Target, the bacterial toxin HigB-2: MKSVFVESTIFEKYRDEYLSDEEYRLFQAELMLNPKLGDVIQGTGGLRKIRVASKGKGKRGGSRIIYYFLDEKRRFYLLTIYGKNEMSDLNANQRKQLMAFMEAWRNEQS

Starting binder, a 113-residue nanobody: EVQLVESGGGVVQPGGSLRLSCVASRITYGVILMAWYRQTPGNQRDWLATIDLLDRTKYADSVKGRFTVSRDNAKNTVYLQMNSLRPEDTALYYCRDDFFDYWGQGTLVTVSS

Predicted complex (target, then binder):
Amino acid sequence: MKSVFVESTIFEKYRDEYLSDEEYRLFQAELMLNPKLGDVIQGTGGLRKIRVASKGKGKRGGSRIIYYFLDEKRRFYLLTIYGKNEMSDLNANQRKQLMAFMEAWRNEQS
Amino acid sequence: EVQLVESGGGVVQPGGSLRLSCVASRITYGVILMAWYRQTPGNQRDWLATIDLLDRTKYADSVKGRFTVSRDNAKNTVYLQMNSLRPEDTALYYCRDDFFDYWGQGTLVTVSS
């Protein structure tokens, strides 16, 4: 079964500011080979954060992508993209909200 | 099931302001990835603004500087603050769950002199 990438609106609107088309294609290929490469964000119902080399900045200086992998459909949901130091880590309240959202969403997938 | 409810629409004069609200009902946390759109009769919905799970935002050029999206996590509500309204902003305004692809019923904004 082929893997599918679904972009959120904000990911779609920001992607070109962070990744060239080639860098995005390589990121997609890497993730397809190892869907669980990104680190689990605890308490969010399975969201992962991955560091991506972008526009001459290696992985440490490049972009971060938050995503979810729906294993039974081999589908990636790309939720947001941002640069190093642009955004704070998720706080406890945000993690609780994401957990509830992800649980409701998974129930809709059944 | 998730249900999105917009409110705050109405009639205002040019140059006026309105604040729209979008509330996810029947679950507590349905507003994490939300976008605002608007639609005039006979046209497709136009994207206006988006807010993500980290409160990062983006705006369409047509509304940048006049519209502001924000979120109140305690109320599971996303707002669209609309300032300096123009007659061309008259439309039915929708919020959309960016992940589930659910739409609210819309709230009507009319800007008339």

The site spans two helical stretches of the target, one carrying T9, I10, K13, Y14, E17 and Y18 and the other running from Q94 to E108. It also takes in strand residues I66 and L79 to Y82, and loop residues including E86, M87 and L90. Numbering is sequential along each chain, with no antibody scheme applied. All structures and changes in binding described here are computed, not measured. Each round makes its swaps on the running best, which begins as the starting binder.

Round 1 makes D52W and R96Q. The binder's D52, in CDR2, touches target I10 and hydrogen-bonds to T80, while its R96, in CDR3, hydrogen-bonds to target T9. With these swaps included, the binder is predicted to underperform the running best by a wide margin. W52 reaches target L79 but loses the bond to T80, and Q96 makes no lasting contact. Either lost hydrogen bond could matter, as could the bulk of tryptophan. Neither swap is kept.

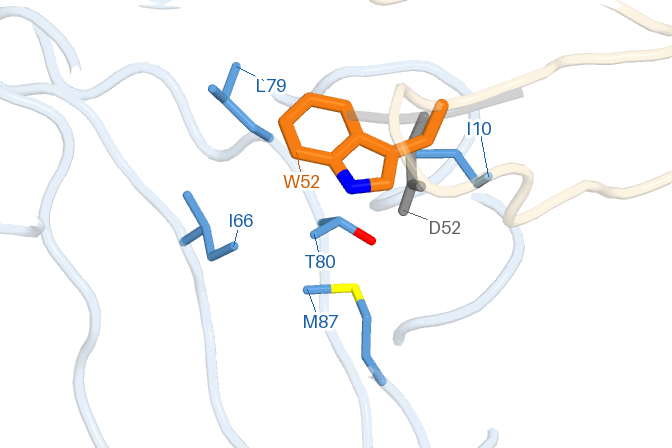
D52W near target I10, L79 and T80, with the old side chain in gray, the new one in orange and target residues in blue. Throughout, dashed lines are the polar contacts of just the one model drawn; the text follows the consensus of the predictions, so the two can differ.

Round 2 makes G30M in CDR1, where the glycine only grazes target F101. The predicted outcome for binding is a decline, and the swap is dropped. M30 rests against target Q97, but elsewhere the binder's W47 loses target T9 and its R56 loses I10 and Y18. Adding a side chain here may shift how the whole binder sits.

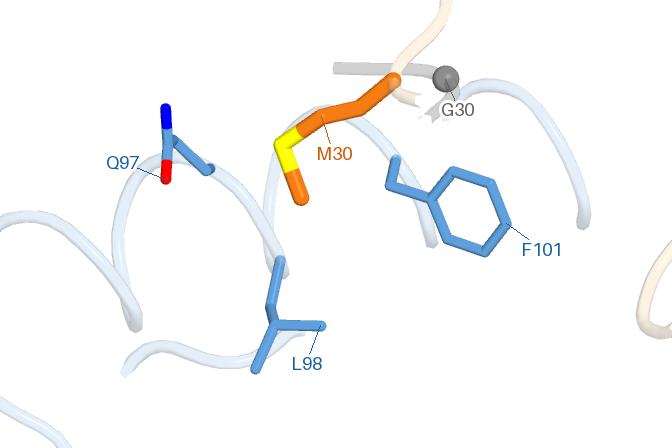
G30M beside target Q97, L98 and F101.

Round 3 makes L54Y and F100Y. The binder's L54, in CDR2, lies among target I66, Y82, M87 and L90, and its F100, in CDR3, lies against target F101, W105 and E108. The computed effect on binding is favorable, and this design becomes the running best. Y54 keeps the leucine's partners and adds target T80, while Y100 keeps its own and gains a hydrogen bond to E108. Fuller packing and a well-placed hydroxyl are both plausible reasons, and their shares cannot be separated.

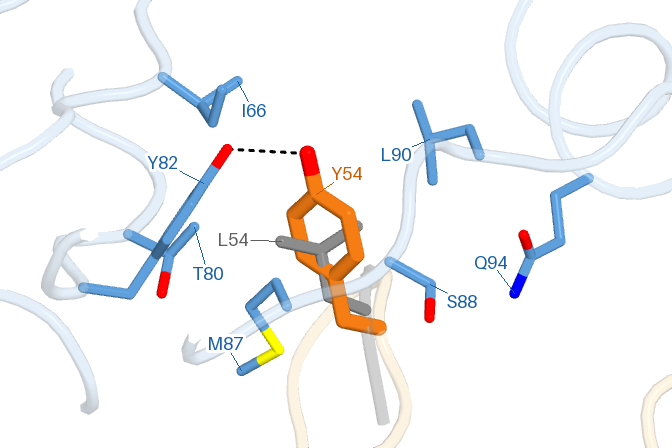
L54Y among target I66, T80, Y82, M87 and L90.

Round 4 makes R56N in CDR2. The arginine touches target Y14, Y82 and M87, hydrogen-bonds to Y18, T80 and the I81 backbone, and forms a salt bridge with E86. Where this swap is made, predicted affinity slips. N56 retains only M87, probably because it is too short for the polar partners and has no charge to offer E86. The running best stands.

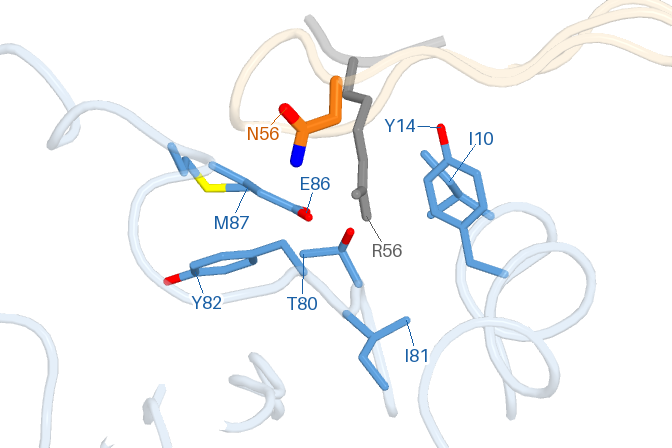
R56N with target Y14, T80, I81, Y82, E86 and M87.

Round 5 makes L53Y and D98A. The binder's L53, in CDR2, touches target T80, L90 and L98. Its D98, in CDR3, sits against target S8 and hydrogen-bonds to both the side chain and backbone of T9. This pair is expected to leave the binder far behind the running best, so it is set aside. Y53 has the same neighbors as leucine, but A98 holds T9 only backbone to backbone, and the binder's D52 loses its bond to T80. A weaker grip on T9 and crowding by the tyrosine may both contribute.

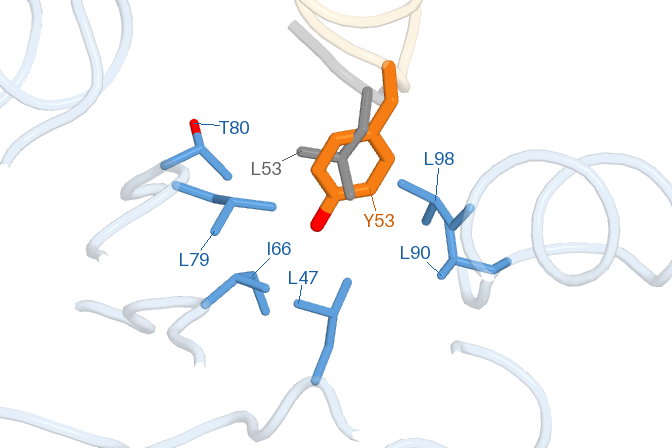
L53Y among target T80, L90 and L98.

Round 6 changes the binder by L53K and Y100D. L53 sits by target T80, L90 and L98, and Y100 lies along target F101 and W105, bonded to E108. The predicted outcome is a steep decline, and neither swap is kept. The variant has no reliable modelled placement, so its contacts are unknown. On general chemistry, lysine would bring a charge into greasy surroundings, and aspartate would replace an aromatic ring with an acid close to the target's acidic E108.

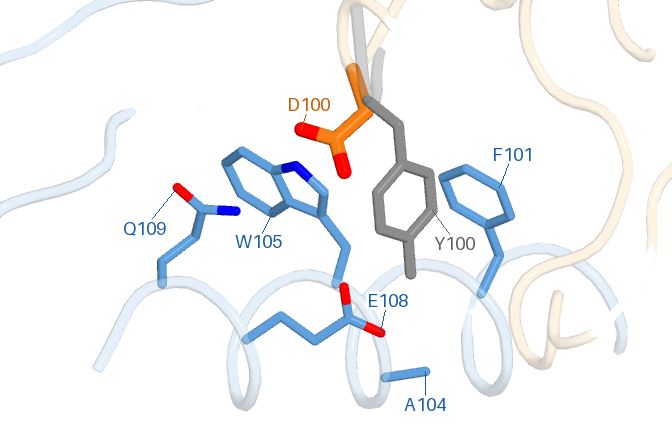
Y100D, laid onto the running best's pose, near target F101, W105 and E108.

Round 7 makes A35S, at a binder alanine that touches target T9. The computed effect on binding is about neutral. S35 only brushes T9 and gains no hydrogen bond to the target, suggesting that this small contact carries little weight. The running best keeps alanine.

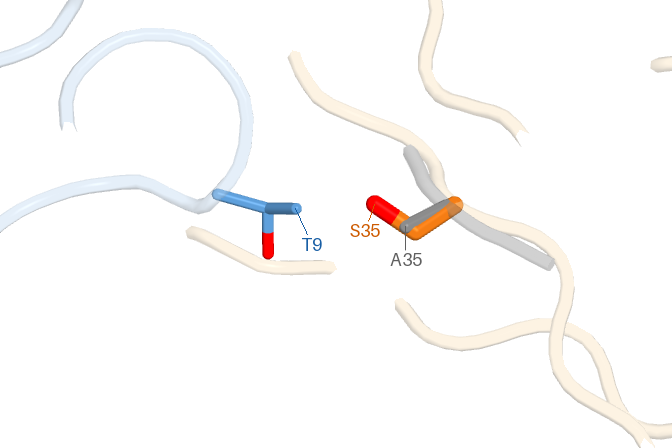
A35S next to target T9.

Round 8 makes R56K and D97N. The binder's R56 ties into target Y14, Y18, T80, I81, Y82, E86 and M87, while its D97, in CDR3, hardly meets target F101. With both swaps made, predicted affinity climbs, giving a new running best. K56 keeps the bond to Y18 and the salt bridge to E86, which asparagine lost, so a long, positive side chain seems to suit the position. N97 stays marginal, but the binder's I27 now meets target F101 and its Y29 bonds to target Q97. The contacts do not show which swap is responsible for the gain.

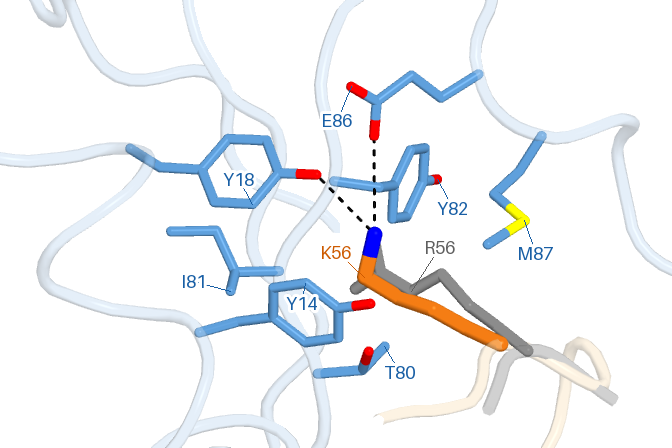
R56K with target Y14, Y18, Y82, E86 and M87.

Round 9 makes Y29R and D98A. The binder's Y29, in CDR1, leans on and hydrogen-bonds to target Q97, and its D98 holds target S8 and T9. Carrying these swaps, the binder is predicted to underperform the running best, and they are discarded. R29 turns to a salt bridge with target E108. A98 again gives up the aspartate's side-chain bonding, and as in round 5 the binder's A35 and W47 lose T9. The repetition suggests that D98 helps seat this region, though it is never swapped alone.

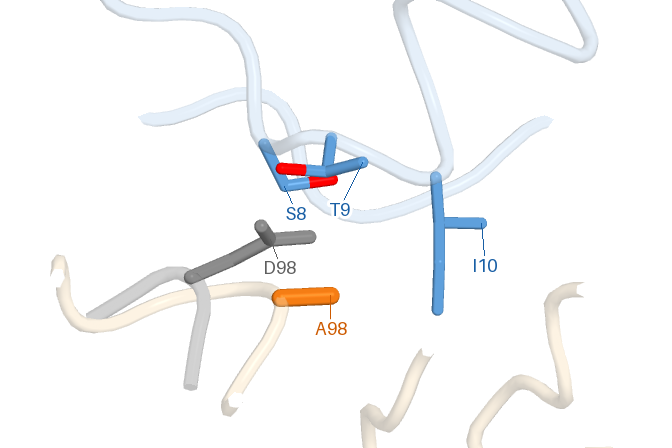
D98A beside target S8, T9 and I10.

Round 10 makes F99K and Y100L in CDR3. The binder's F99 nestles among target L79, F101, M102 and W105, and its Y100 meets target F101, W105 and E108. The modelled result is a decline in binding, so the running best is unchanged. K99 leaves the hydrophobic cluster for target S8 and the E7 backbone. L100 stays on the helix but cannot hydrogen-bond to E108. The vacated cluster and the missing bond are both likely costs.

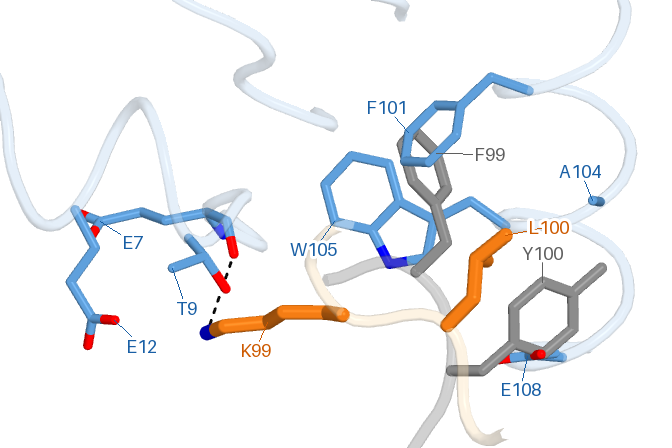
F99K and Y100L with target E7, F101, A104, W105 and E108.

Round 11 makes I32Q in CDR1, where the isoleucine touches target F101. The predicted effect on binding is favorable, and the swap is carried forward. Q32 touches both target L98 and F101. The binder's I27 also reaches target W105 and its Y37 bonds to T9, although Y29 loses its bond to Q97. Glutamine makes no hydrogen bond to the target itself, so the benefit may come from its reach and a small resettling of the interface.

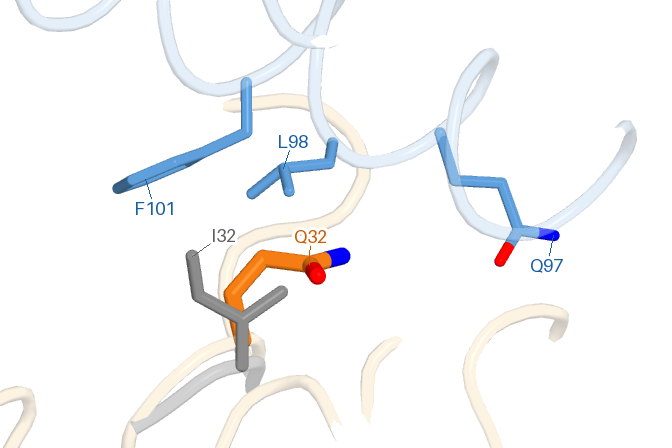
I32Q beside target Q97, L98 and F101.

Round 12 makes D52S and F99Y. The binder's D52 now hydrogen-bonds to target T80 and Y82, and its F99 occupies the cluster of target L79, F101, M102 and W105. With these in place, computed affinity drops sharply, and both are dropped. No dependable pose emerges to explain why. Serine may be too short to replace the aspartate's bonds, and tyrosine may bury a hydroxyl without a partner.

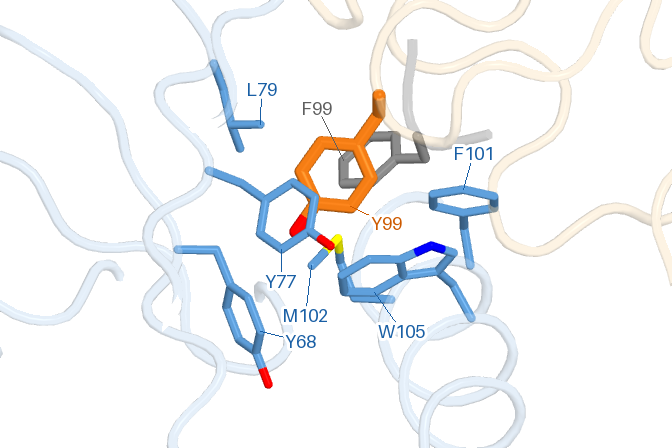
F99Y, laid onto the running best's pose, among target L79, F101, M102 and W105.

Round 13 makes L33F and F99W. The binder's L33, in CDR1, touches target S8 and L79, and its F99 shares L79 while also meeting F101, M102 and W105. As long as this pair is included, the binder is expected to trail the running best badly, and it is not kept. Both new rings contact L79 and F101, but the backbone bond from position 99 to W105 goes, and the binder's I27 leaves F101 and W105. Enlarging both residues probably overfills their shared space.

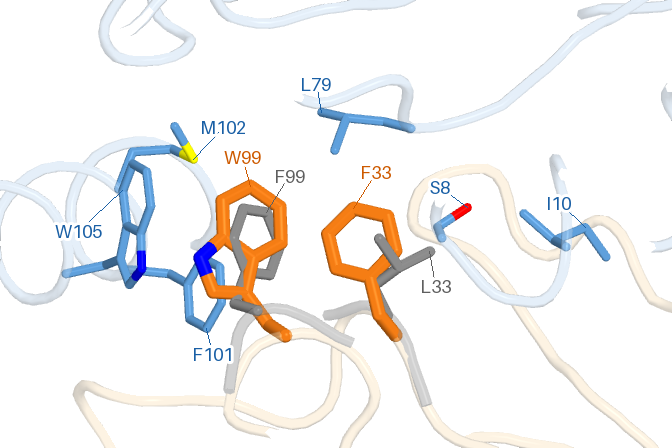
F99W and L33F around target L79, F101, M102 and W105.

Round 14 makes Y29I and L53Y. The binder's Y29 lies on target Q97 and A100, and its L53 on target L98. The predicted outcome is a large decline, leaving the running best as it is. I29 makes only glancing contact with F101. Y53 spreads to target L47, I66, L79 and L90, yet the binder's I27 loses F101 and A104. Both designs with Y53 fare very poorly, which hints that the ring wedges the binder out of position, though each carries another swap.

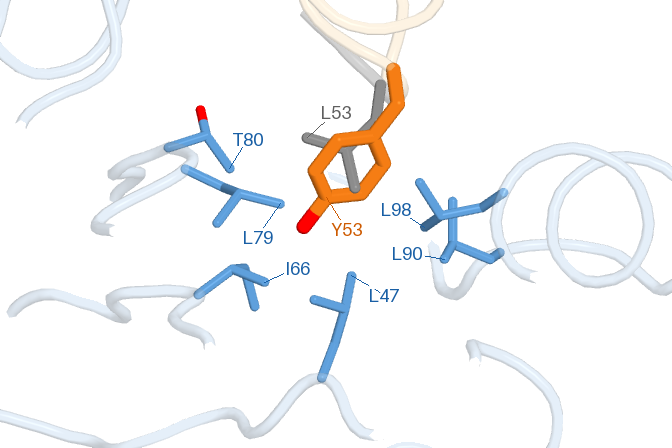
L53Y among target L47, I66, L79, L90 and L98.

Round 15 makes D52K alone, replacing the aspartate that touches target I10 and bonds to T80 and Y82. The computed effect on binding is severely detrimental, and the swap is discarded. The variant cannot be placed on the target with confidence. A long, positive side chain presumably cannot stand in for a compact acceptor of hydrogen bonds from those two hydroxyls.

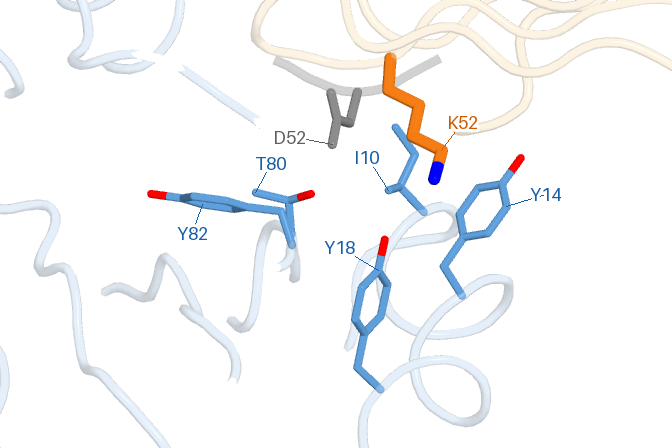
D52K near target I10, T80 and Y82.

Round 16 makes D52R and K56R. The binder's D52 bonds to target T80 and Y82, and its K56 to target Y18, the I81 backbone and E86. Where these swaps are made, predicted affinity falls a long way, and neither is kept. Again the pose is uncertain. Earlier designs accommodate R56, and round 15 shows the cost of a positive residue at 52, so D52R is the likelier cause.

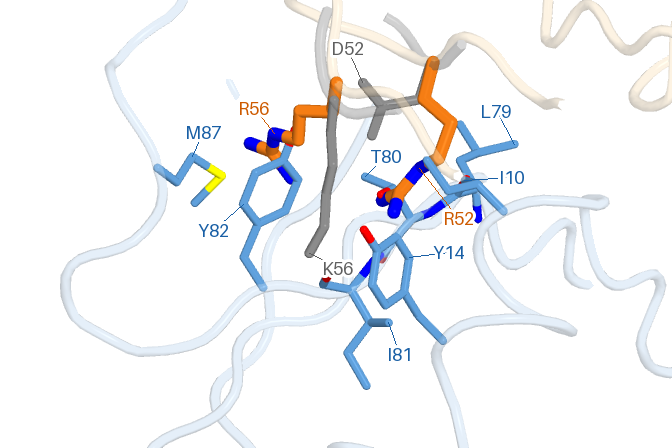
K56R and D52R, laid onto the running best's pose, near target I10, Y14, T80 and Y82.

Round 17 makes Y29F and F99I. The binder's Y29 touches target Q97 and A100, and its F99 touches target L79, F101, M102 and W105. With this pair, the binder is predicted to fall far short of the running best, which stays in place. F29 moves to target A104, I99 no longer reaches M102, and the binder's I27 loses A104 and W105. Isoleucine may underfill the cluster, but the shift at 29 could matter too.

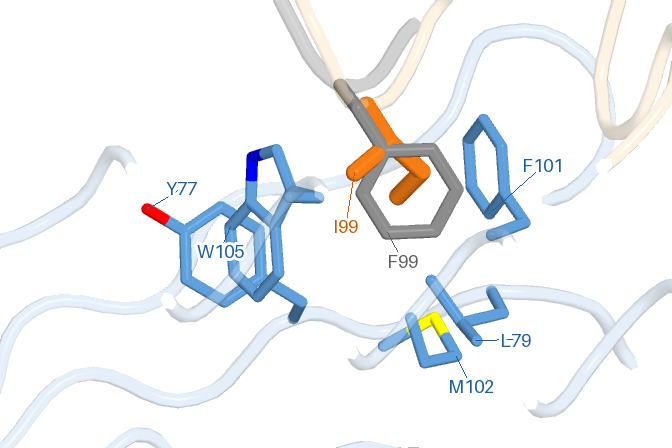
F99I among target L79, F101, M102 and W105.

The best design overall is the one from round 11, carrying I32Q, L54Y, R56K, D97N and F100Y. It is predicted to bind far better than the starting binder, and its modelled interface is confident.

Final binder: EVQLVESGGGVVQPGGSLRLSCVASRITYGVQLMAWYRQTPGNQRDWLATIDLYDKTKYADSVKGRFTVSRDNAKNTVYLQMNSLRPEDTALYYCRNDFYDYWGQGTLVTVSS

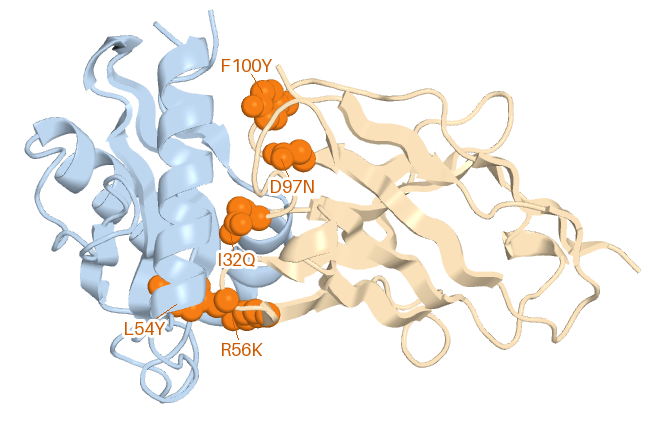
The final complex, with the target in pale blue, the binder in pale orange and side chains that differ from the start as orange spheres.

Against HigB-2, the predictions favor a binder that combines precise polar anchors with closely fitted hydrophobic packing. The clearest anchors are in CDR2: aspartate at 52 for target T80 and Y82, and a long, positive side chain at 56 for target Y18 and E86. Glutamine is favored over isoleucine at binder position 32, beside target L98 and F101.

Evidence from paired swaps is less direct. It favors binder D98 for target T9, F99 for the cluster of target L79, F101, M102 and W105, and leucines at 33 and 53. It also supports tyrosines at binder positions 29, 54 and 100, facing target Q97, the I66 and M87 patch, and E108 respectively.

The predictions argue against replacing binder D52, especially with a positive residue, against a short, neutral residue at 56, and against methionine at 30. Designs that put a charge or extra bulk at 53 or 99 also fare poorly, even when the new side chain touches more of the target.